The surface covered by the starting nanobody was mostly an acidic helix near the C-terminus of its target, a YozE SAM-like domain-containing protein from Bacillaceae. Glutamates and aspartates lay there beside exposed leucine and valine side chains.

Target sequence: MVTKNGSKLSKTYFKSYMQLVMSSREFSLDEARAYAFAEIFQNDETTNGPASFEQFELAYEEMVAEQDLSN

Starting nanobody: QVQLQESGGGLVQPGGSLRLSCAASGFTSSDYNDYWVRQAPEKGLEWVSVIRWDGGRKYYADSVKGRFTVSRDNAKNTLYLQMNSLKPEDAAQYYCAKRLRIGRGKYTMVRGQGTQVTVSS

Computed backbone of the complex, before any changes:
Amino acid sequence: MVTKNGSKLSKTYFKSYMQLVMSSREFSLDEARAYAFAEIFQNDETTNGPASFEQFELAYEEMVAEQDLSN
Amino acid sequence: QVQLQESGGGLVQPGGSLRLSCAASGFTSSDYNDYWVRQAPEKGLEWVSVIRWDGGRKYYADSVKGRFTVSRDNAKNTLYLQMNSLKPEDAAQYYCAKRLRIGRGKYTMVRGQGTQVTVSS
Repeated sequence: MVTKNGSKLSKTYFKSYMQLVMSSREFSLDEARAYAFAEIFQNDETTNGPASFEQFELAYEEMVAEQDLSN
Repeated sequence: QVQLQESGGGLVQPGGSLRLSCAASGFTSSDYNDYWVRQAPEKGLEWVSVIRWDGGRKYYADSVKGRFTVSRDNAKNTLYLQMNSLKPEDAAQYYCAKRLRIGRGKYTMVRGQGTQVTVSS
């Protein structure tokens, strides 16, 4: 699976991105997801190919579980 | 008030299969995402699977991908986890959970009591 630039953006990359957005902007996880989707995907699931979007969604769902169920 | 009740756990040999069920009662909304998580002894909770409300998209942890299948019967308010090719490392208390919207941009989780899956020869 390959992005427009020949590489897949990873789940680890997206988790780090959203973690940074939450801490630097004092965003909730859902606000950070919206920000990341706008900045990285231009609000379009296809922008970086389906593999990268799948990794983005996996990152988000893992973070939801880590944040909400561990409390 | 949403209440969740898991069932279907038990003892199975490596390579075996189980189907877990999670019955929901009380107020439910089409905006809920449904989760399976698990906890082995002396470990934190591990996310297993989600099925999204907005089209039923399904995601799985890498450790279970290809072996587990999540599904939902909205008419029965019931979530399922079909677990095939079970391994000793899958042994855990399994919980279903619903992510509930409680305000604009605000969510909470409701979790059931869990059901035990034991995998041994």

Residues are numbered sequentially along each chain, with no antibody scheme. The binder's CDR2 loop met the helix around target Glu57 and Glu61, framework Trp47 lay across its middle, and CDR3 joined other framework residues around target Leu69. Each round changed the best design so far, called the template. All structures and outcomes described here were predicted by computation, and none was checked by experiment.

## Round 1: R57H and A97M

In the starting binder, Arg57 of CDR2 formed a salt bridge with target Glu45, and Ala97 of CDR3 rested against target Leu69. With R57H and A97M, predicted binding deteriorated sharply versus the template.

The variant could not be placed reliably on the target. Lost charge or crowding by methionine could have been responsible, but the two were not separated. The starting design was kept.

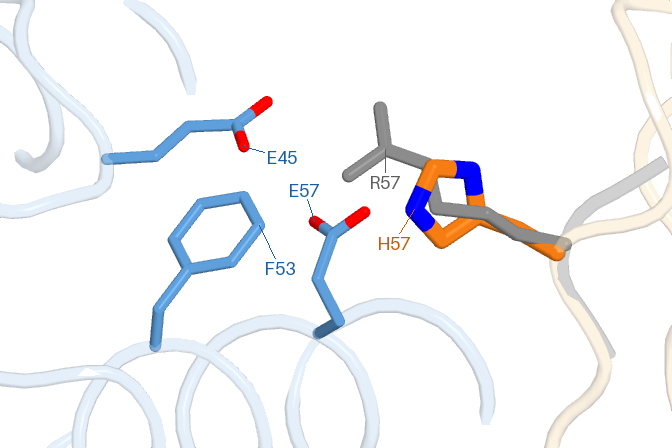
R57H overlaid on the template's pose, with the old side chain in gray, the new one in orange, and target Glu45, Phe53 and Glu57 in blue. The close-ups each come from a single predicted structure, whose polar contacts are dashed; the text counts only contacts that most of the models share.

## Round 2: R101Q

Binder Arg101, in CDR3, had no consistent contact with the target. According to the prediction, R101Q likely favored complex formation, and the variant became the template.

Gln101 found no steady partner either, so the contacts did not explain the gain.

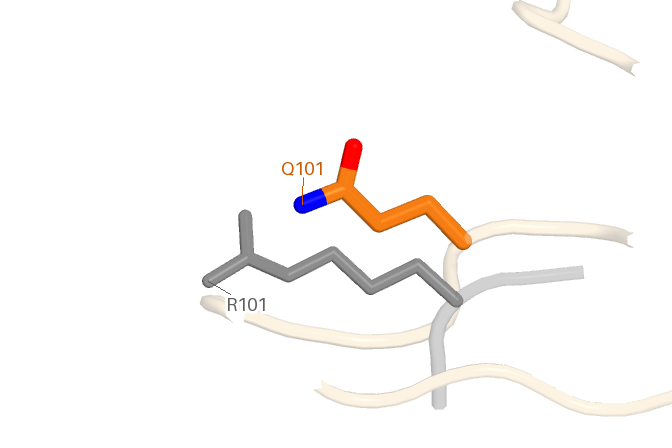
R101Q, with no target residue near enough to be drawn.

## Round 3: R99D

Arg99 in the binder's CDR3 formed salt bridges with target Asp30 and Asp68, hydrogen-bonded to Tyr60 and leaned on Val64. Modelling suggested that R99D might render the binder far less potent at binding than the template, and it was dropped.

No dependable binding mode emerged. A carboxylate between two target aspartates probably turned attraction into repulsion.

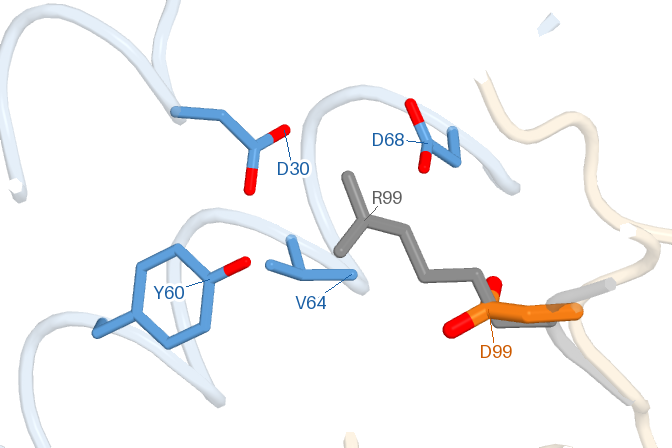
R99D overlaid on the template's pose, with target Asp30, Tyr60, Val64 and Asp68.

## Round 4: Y35T and Y59R

Binder Tyr35, in CDR1, hydrogen-bonded to target Glu61 and touched Val64, while Tyr59 in CDR2 covered target Glu57 and Leu58. The modelled grip of the Y35T and Y59R variant was much looser than before, so the template stood.

Its position on the target was uncertain. Removing two aromatic rings plausibly stripped packing from the helix, though neither change could be blamed alone.

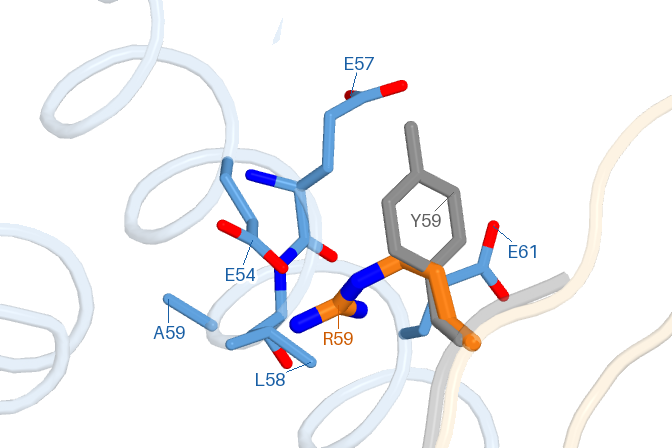
Y59R overlaid on the template's pose, near target Glu54, Glu57, Leu58 and Glu61.

## Round 5: D54Y

Asp54 in the binder's CDR2 made no lasting target contact. Against the template, D54Y was predicted to yield a better binder, and it was carried forward with R101Q.

Tyr54 also lacked a steady partner, but contacts shifted elsewhere. Binder Tyr35 reached target Leu69, framework Leu45 met target Ser70, and framework Lys65 paired with target Glu54, while binder Met109 left target Asp68. Removing a negative charge may have helped indirectly against so acidic a surface.

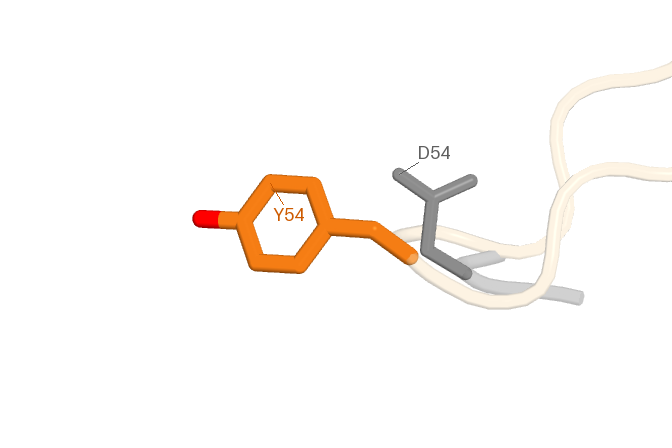
D54Y, with no target residue within drawing range.

## Round 6: A97F and R99Y

In CDR3, Ala97 touched target Leu69, and binder Arg99 linked target Asp30, Tyr60 and Asp68. With A97F and R99Y, computed binding fell far below that of the template, and both were discarded.

No convincing complex was obtained. Tyrosine could not supply arginine's salt bridges, and phenylalanine may have been too bulky for the alanine site, but their separate effects were unknown.

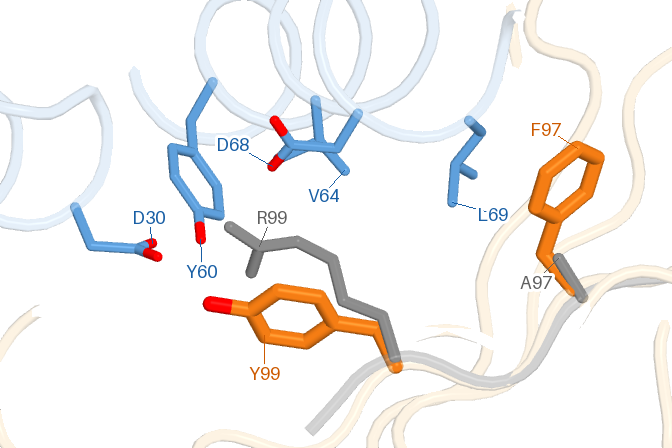
R99Y and A97F overlaid on the template's pose, with target Asp30, Tyr60, Val64, Asp68 and Leu69.

## Round 7: Y59L and R104N

Binder Tyr59 lay against target Glu57 and Leu58, and Arg104 in CDR3 formed a salt bridge with target Glu31. In the model, Y59L with R104N likely favored complex formation, and both joined the template.

Leu59 retained contact with target Glu57, while Asn104 only grazed target Glu31. Binder Arg57 switched its salt bridge from target Glu45 to Glu57, and binder Gln101 gained a hydrogen bond to target Asp30. These rearrangements may have outweighed the lost contacts, although the credit belonged to the pair.

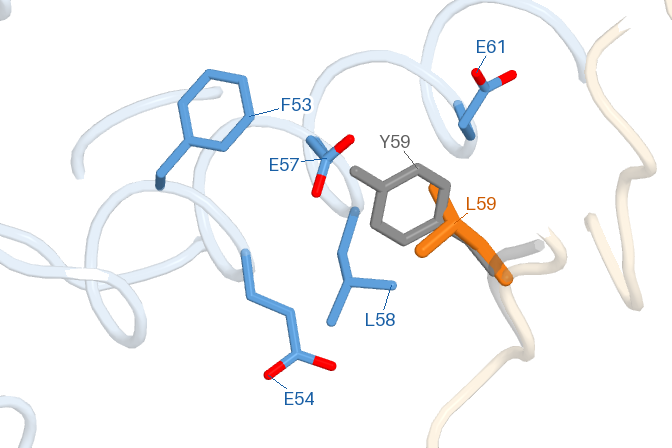
Y59L beside target Phe53, Glu54, Glu57, Leu58 and Glu61.

## Round 8: V50L

Val50 in the binder's CDR2 sat against target Glu61. The prediction was that V50L might make the binder much less potent at binding than the template, so valine stayed.

The variant had no reliable placement. Binder Tyr35, Trp47 and Arg52 also converged on that glutamate, perhaps leaving no room for a longer side chain.

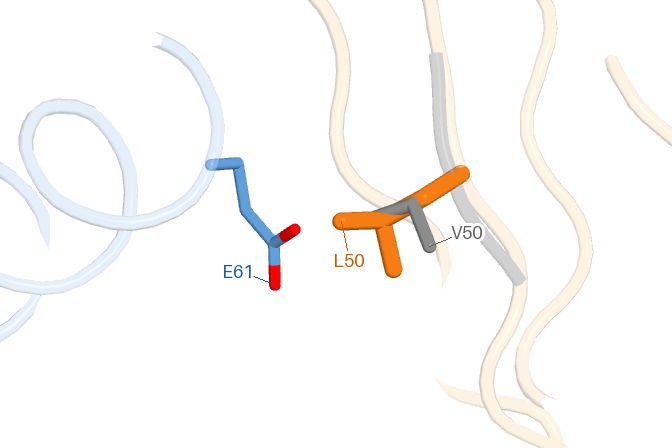
V50L overlaid on the template's pose, next to target Glu61.

## Round 9: Y35F

Binder Tyr35 hydrogen-bonded to target Glu61 and made packing contacts with Glu61, Val64 and Leu69. The Y35F variant's predicted grip was far looser than before, and the change was rejected.

No well-defined binding mode remained. Because phenylalanine keeps the ring and lacks only the hydroxyl, the hydrogen bond to target Glu61 was probably important.

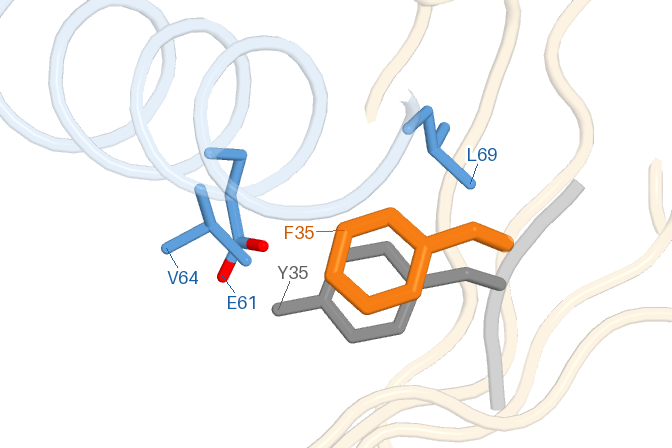
Y35F with target Glu61, Val64 and Leu69.

## Round 10: R99F

Besides its polar contacts with target Asp30, Tyr60 and Asp68, binder Arg99 now touched target Val64 and Leu69. Against the template, R99F was predicted to give a much poorer binder, so arginine was retained.

The complex could not be modelled with confidence. As with aspartate and tyrosine, the likely problem was the loss of a long, positive side chain between the target's aspartates, which a hydrophobic ring could not replace.

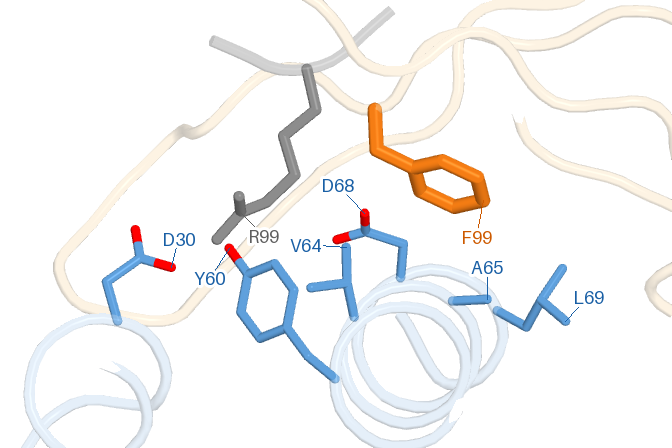
R99F among target Asp30, Tyr60, Val64, Ala65, Asp68 and Leu69.

## Round 11: Q101R

Binder Gln101 touched target Asp30 and hydrogen-bonded to it. With Q101R, a return to the starting residue, predicted binding deteriorated greatly versus the template, and glutamine stayed.

Arg101 held no steady contact. Binder Tyr107 shifted from target Asp68 toward Asp30, binder Trp47 lost target Ala65, and binder Arg99 lost target Leu69. A neutral amide seemed to suit this site better, despite the nearby acid.

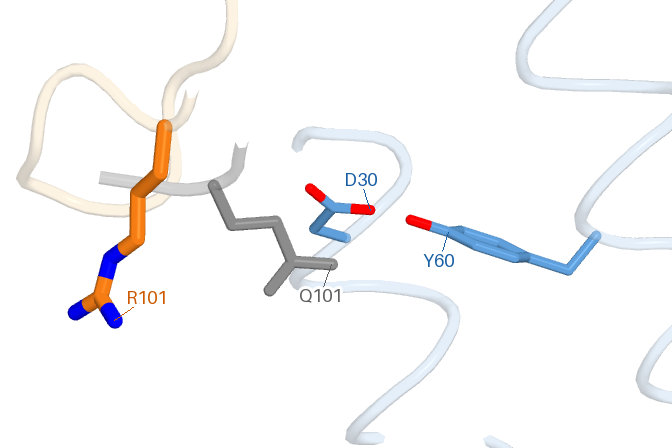
Q101R near target Asp30 and Tyr60.

## Round 12: Y107R

Tyr107 in the binder's CDR3 lay against target Asp68 and hydrogen-bonded to it. By computation, Y107R likely disfavored complex formation strongly, and it was not adopted.

Arg107 did form a salt bridge with target Asp68. However, binder Gln101 lost its hydrogen bond to target Asp30, and binder Arg99 slipped off target Leu69. The new charge pair apparently failed to make up for the missing ring and the disturbed neighbors.

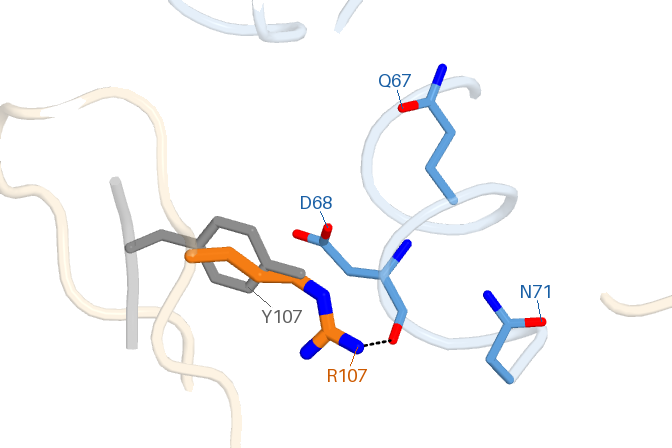
Y107R beside target Gln67, Asp68 and Asn71.

## Round 13: Y35V and Y107R

Binder Tyr35 engaged target Glu61, Val64 and Leu69, while binder Tyr107 held target Asp68. Modelling indicated that Y35V with Y107R might leave the binder far less potent at binding, so the template was unchanged.

Val35 made no stable contact. Arg107 formed salt bridges with target Asp30 and Asp68 and also reached Val64 and Gln67. Binder Arg99 gave up both aspartates and target Tyr60, pairing with target Glu61 instead. The new arginine seemed to take over existing partners, while valine was probably too short to stand in for tyrosine.

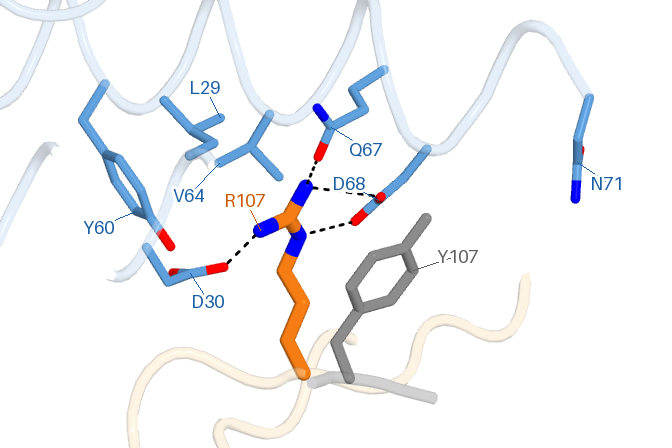
Y107R with target Asp30, Tyr60, Val64, Gln67 and Asp68.

## Round 14: L59H and Y107K

Binder Leu59 rested on target Glu57, and binder Tyr107 hydrogen-bonded to target Asp68. The computed grip of the L59H and Y107K variant was much looser than before, and neither change was kept.

No trustworthy arrangement of the chains emerged. The result fitted the earlier losses with a positive residue at binder position 107, but histidine could also have contributed.

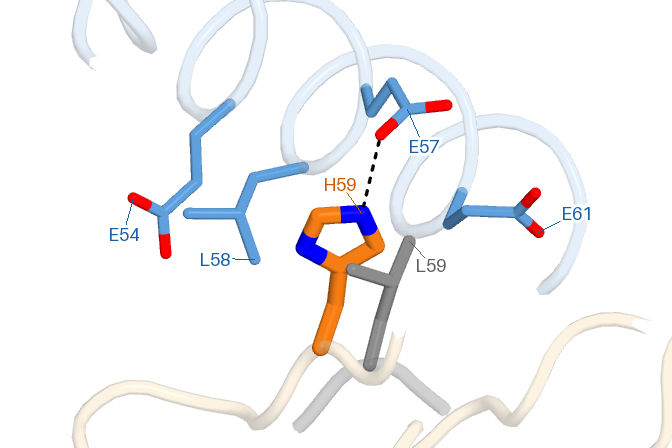
L59H near target Glu54, Glu57, Leu58 and Glu61.

## Round 15: R57N

Binder Arg57 formed a salt bridge with target Glu57. Against the template, R57N was predicted to produce a far poorer binder, and it was set aside.

Asn57 had no regular partner. At the other end of the helix, binder Tyr35 and Arg99 lost target Leu69, and binder Leu45 lost target Ser70, although CDR3 gained some packing on target Asp30 and Asp68. Asparagine probably lacked the reach and charge to hold the glutamate.

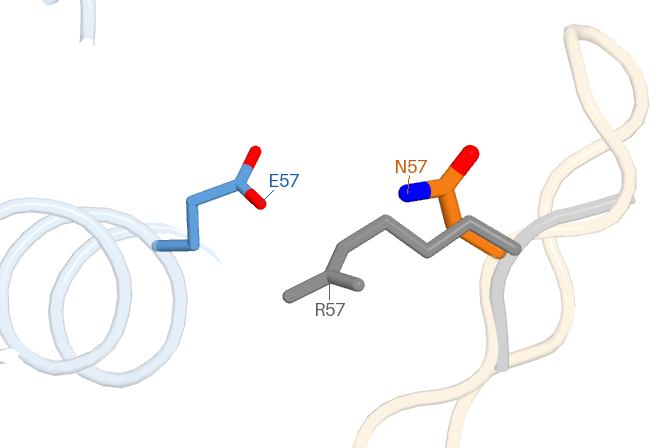
R57N with target Glu57.

## Round 16: R52Q and T108D

Arg52 in the binder's CDR2 formed salt bridges with target Glu57 and Glu61, whereas Thr108 in CDR3 had no steady contact. In the prediction, R52Q with T108D likely left complex formation about the same, and the template was retained.

Gln52 hydrogen-bonded to both glutamates, and Asp108 remained unengaged. Binder Arg57 regained target Glu45, while binder Gln101 lost its hydrogen bond to target Asp30. Neutral hydrogen bonds may have sufficed at position 52, unless the two changes offset each other.

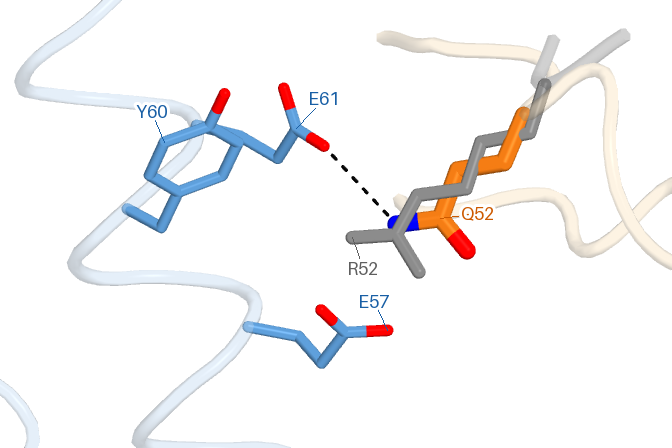
R52Q beside target Glu57, Tyr60 and Glu61.

## Round 17: Q101K

The template's Gln101 hydrogen-bonded to target Asp30. With Q101K, modelled binding deteriorated steeply, and the change was dropped.

Lys101 found no lasting partner, and binder Leu45 lost target Ser70. Lysine thus behaved like arginine, suggesting that positive charge was unwelcome here, possibly because CDR3 was already rich in basic residues.

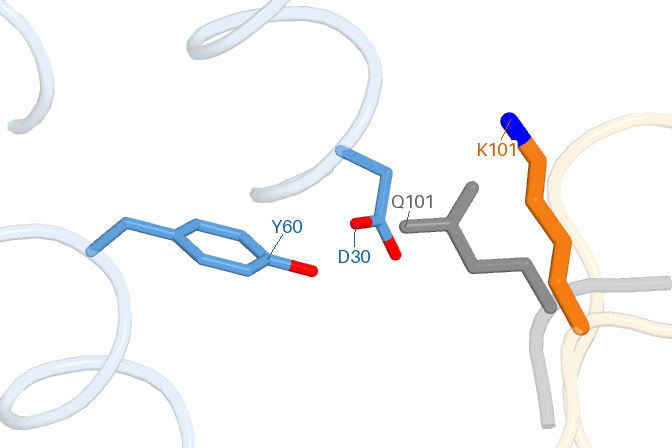
Q101K near target Asp30 and Tyr60.

## Round 18: R57Y and N104W

Binder Arg57 paired with target Glu57, and binder Asn104 only brushed target Glu31. As modelled, R57Y with N104W likely disfavored complex formation by a wide margin, so neither was adopted.

Tyr57 hydrogen-bonded to target Glu57, and Trp104 both touched and hydrogen-bonded to target Glu31, but binder Gln101 lost its hydrogen bond to target Asp30. That loss and the missing salt bridge may have outweighed the new contacts, though the changes were not tested separately.

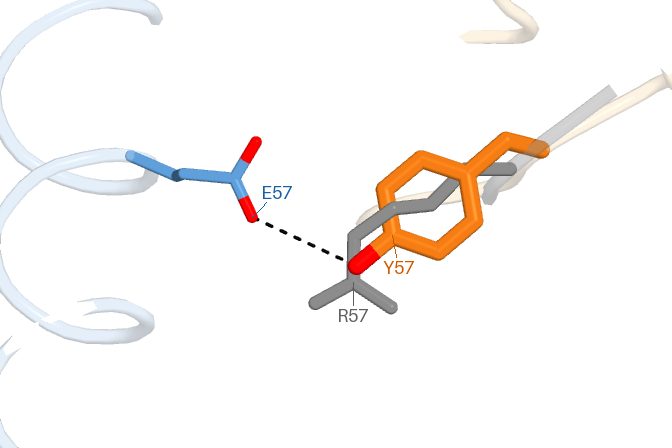
R57Y with target Glu57.

## What the predictions favored

The best design came from round 7 and carried D54Y, Y59L, R101Q and R104N. It was predicted to bind far better than the starting nanobody, with a confidently modelled interface.

Final sequence: QVQLQESGGGLVQPGGSLRLSCAASGFTSSDYNDYWVRQAPEKGLEWVSVIRWYGGRKLYADSVKGRFTVSRDNAKNTLYLQMNSLKPEDAAQYYCAKRLQIGNGKYTMVRGQGTQVTVSS

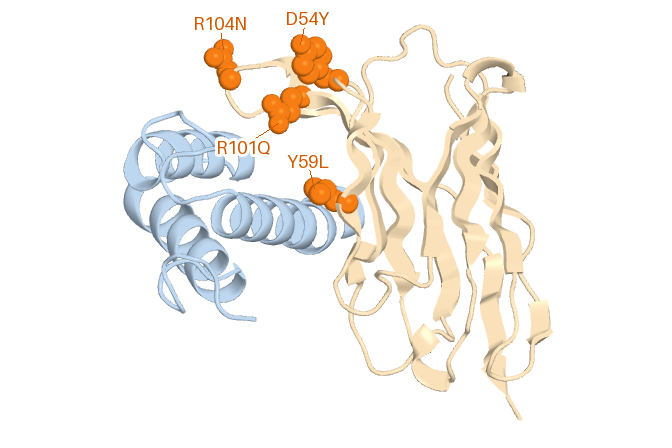
The whole final complex, with the target in pale blue, the binder in pale orange, and side chains that differ from the start as orange spheres.

The predictions favored a binder that met the target's acids with precisely placed partners. Arginine suited position 99, between target Asp30 and Asp68, and position 57, facing target Glu57. Tyrosine suited positions 35 and 107, hydrogen-bonding to target Glu61 and Asp68 respectively, and neutral glutamine suited position 101 beside target Asp30. Position 52 appeared to accept either arginine or glutamine. Around these, binder Trp47 and a compact Val50 lay on the helix, while binder Leu45, Ala97 and Met109 surrounded target Leu69. Binder Tyr54 helped without a steady contact, and Leu59 and Asn104 were supported only as a pair.

The changes to avoid were replacing binder Arg57 or Arg99, removing the hydroxyl of Tyr35, enlarging Val50, and putting positive charge at position 101 or 107. Even on this acidic surface, the predictions favored keeping the existing network of contacts over adding basic residues beside it.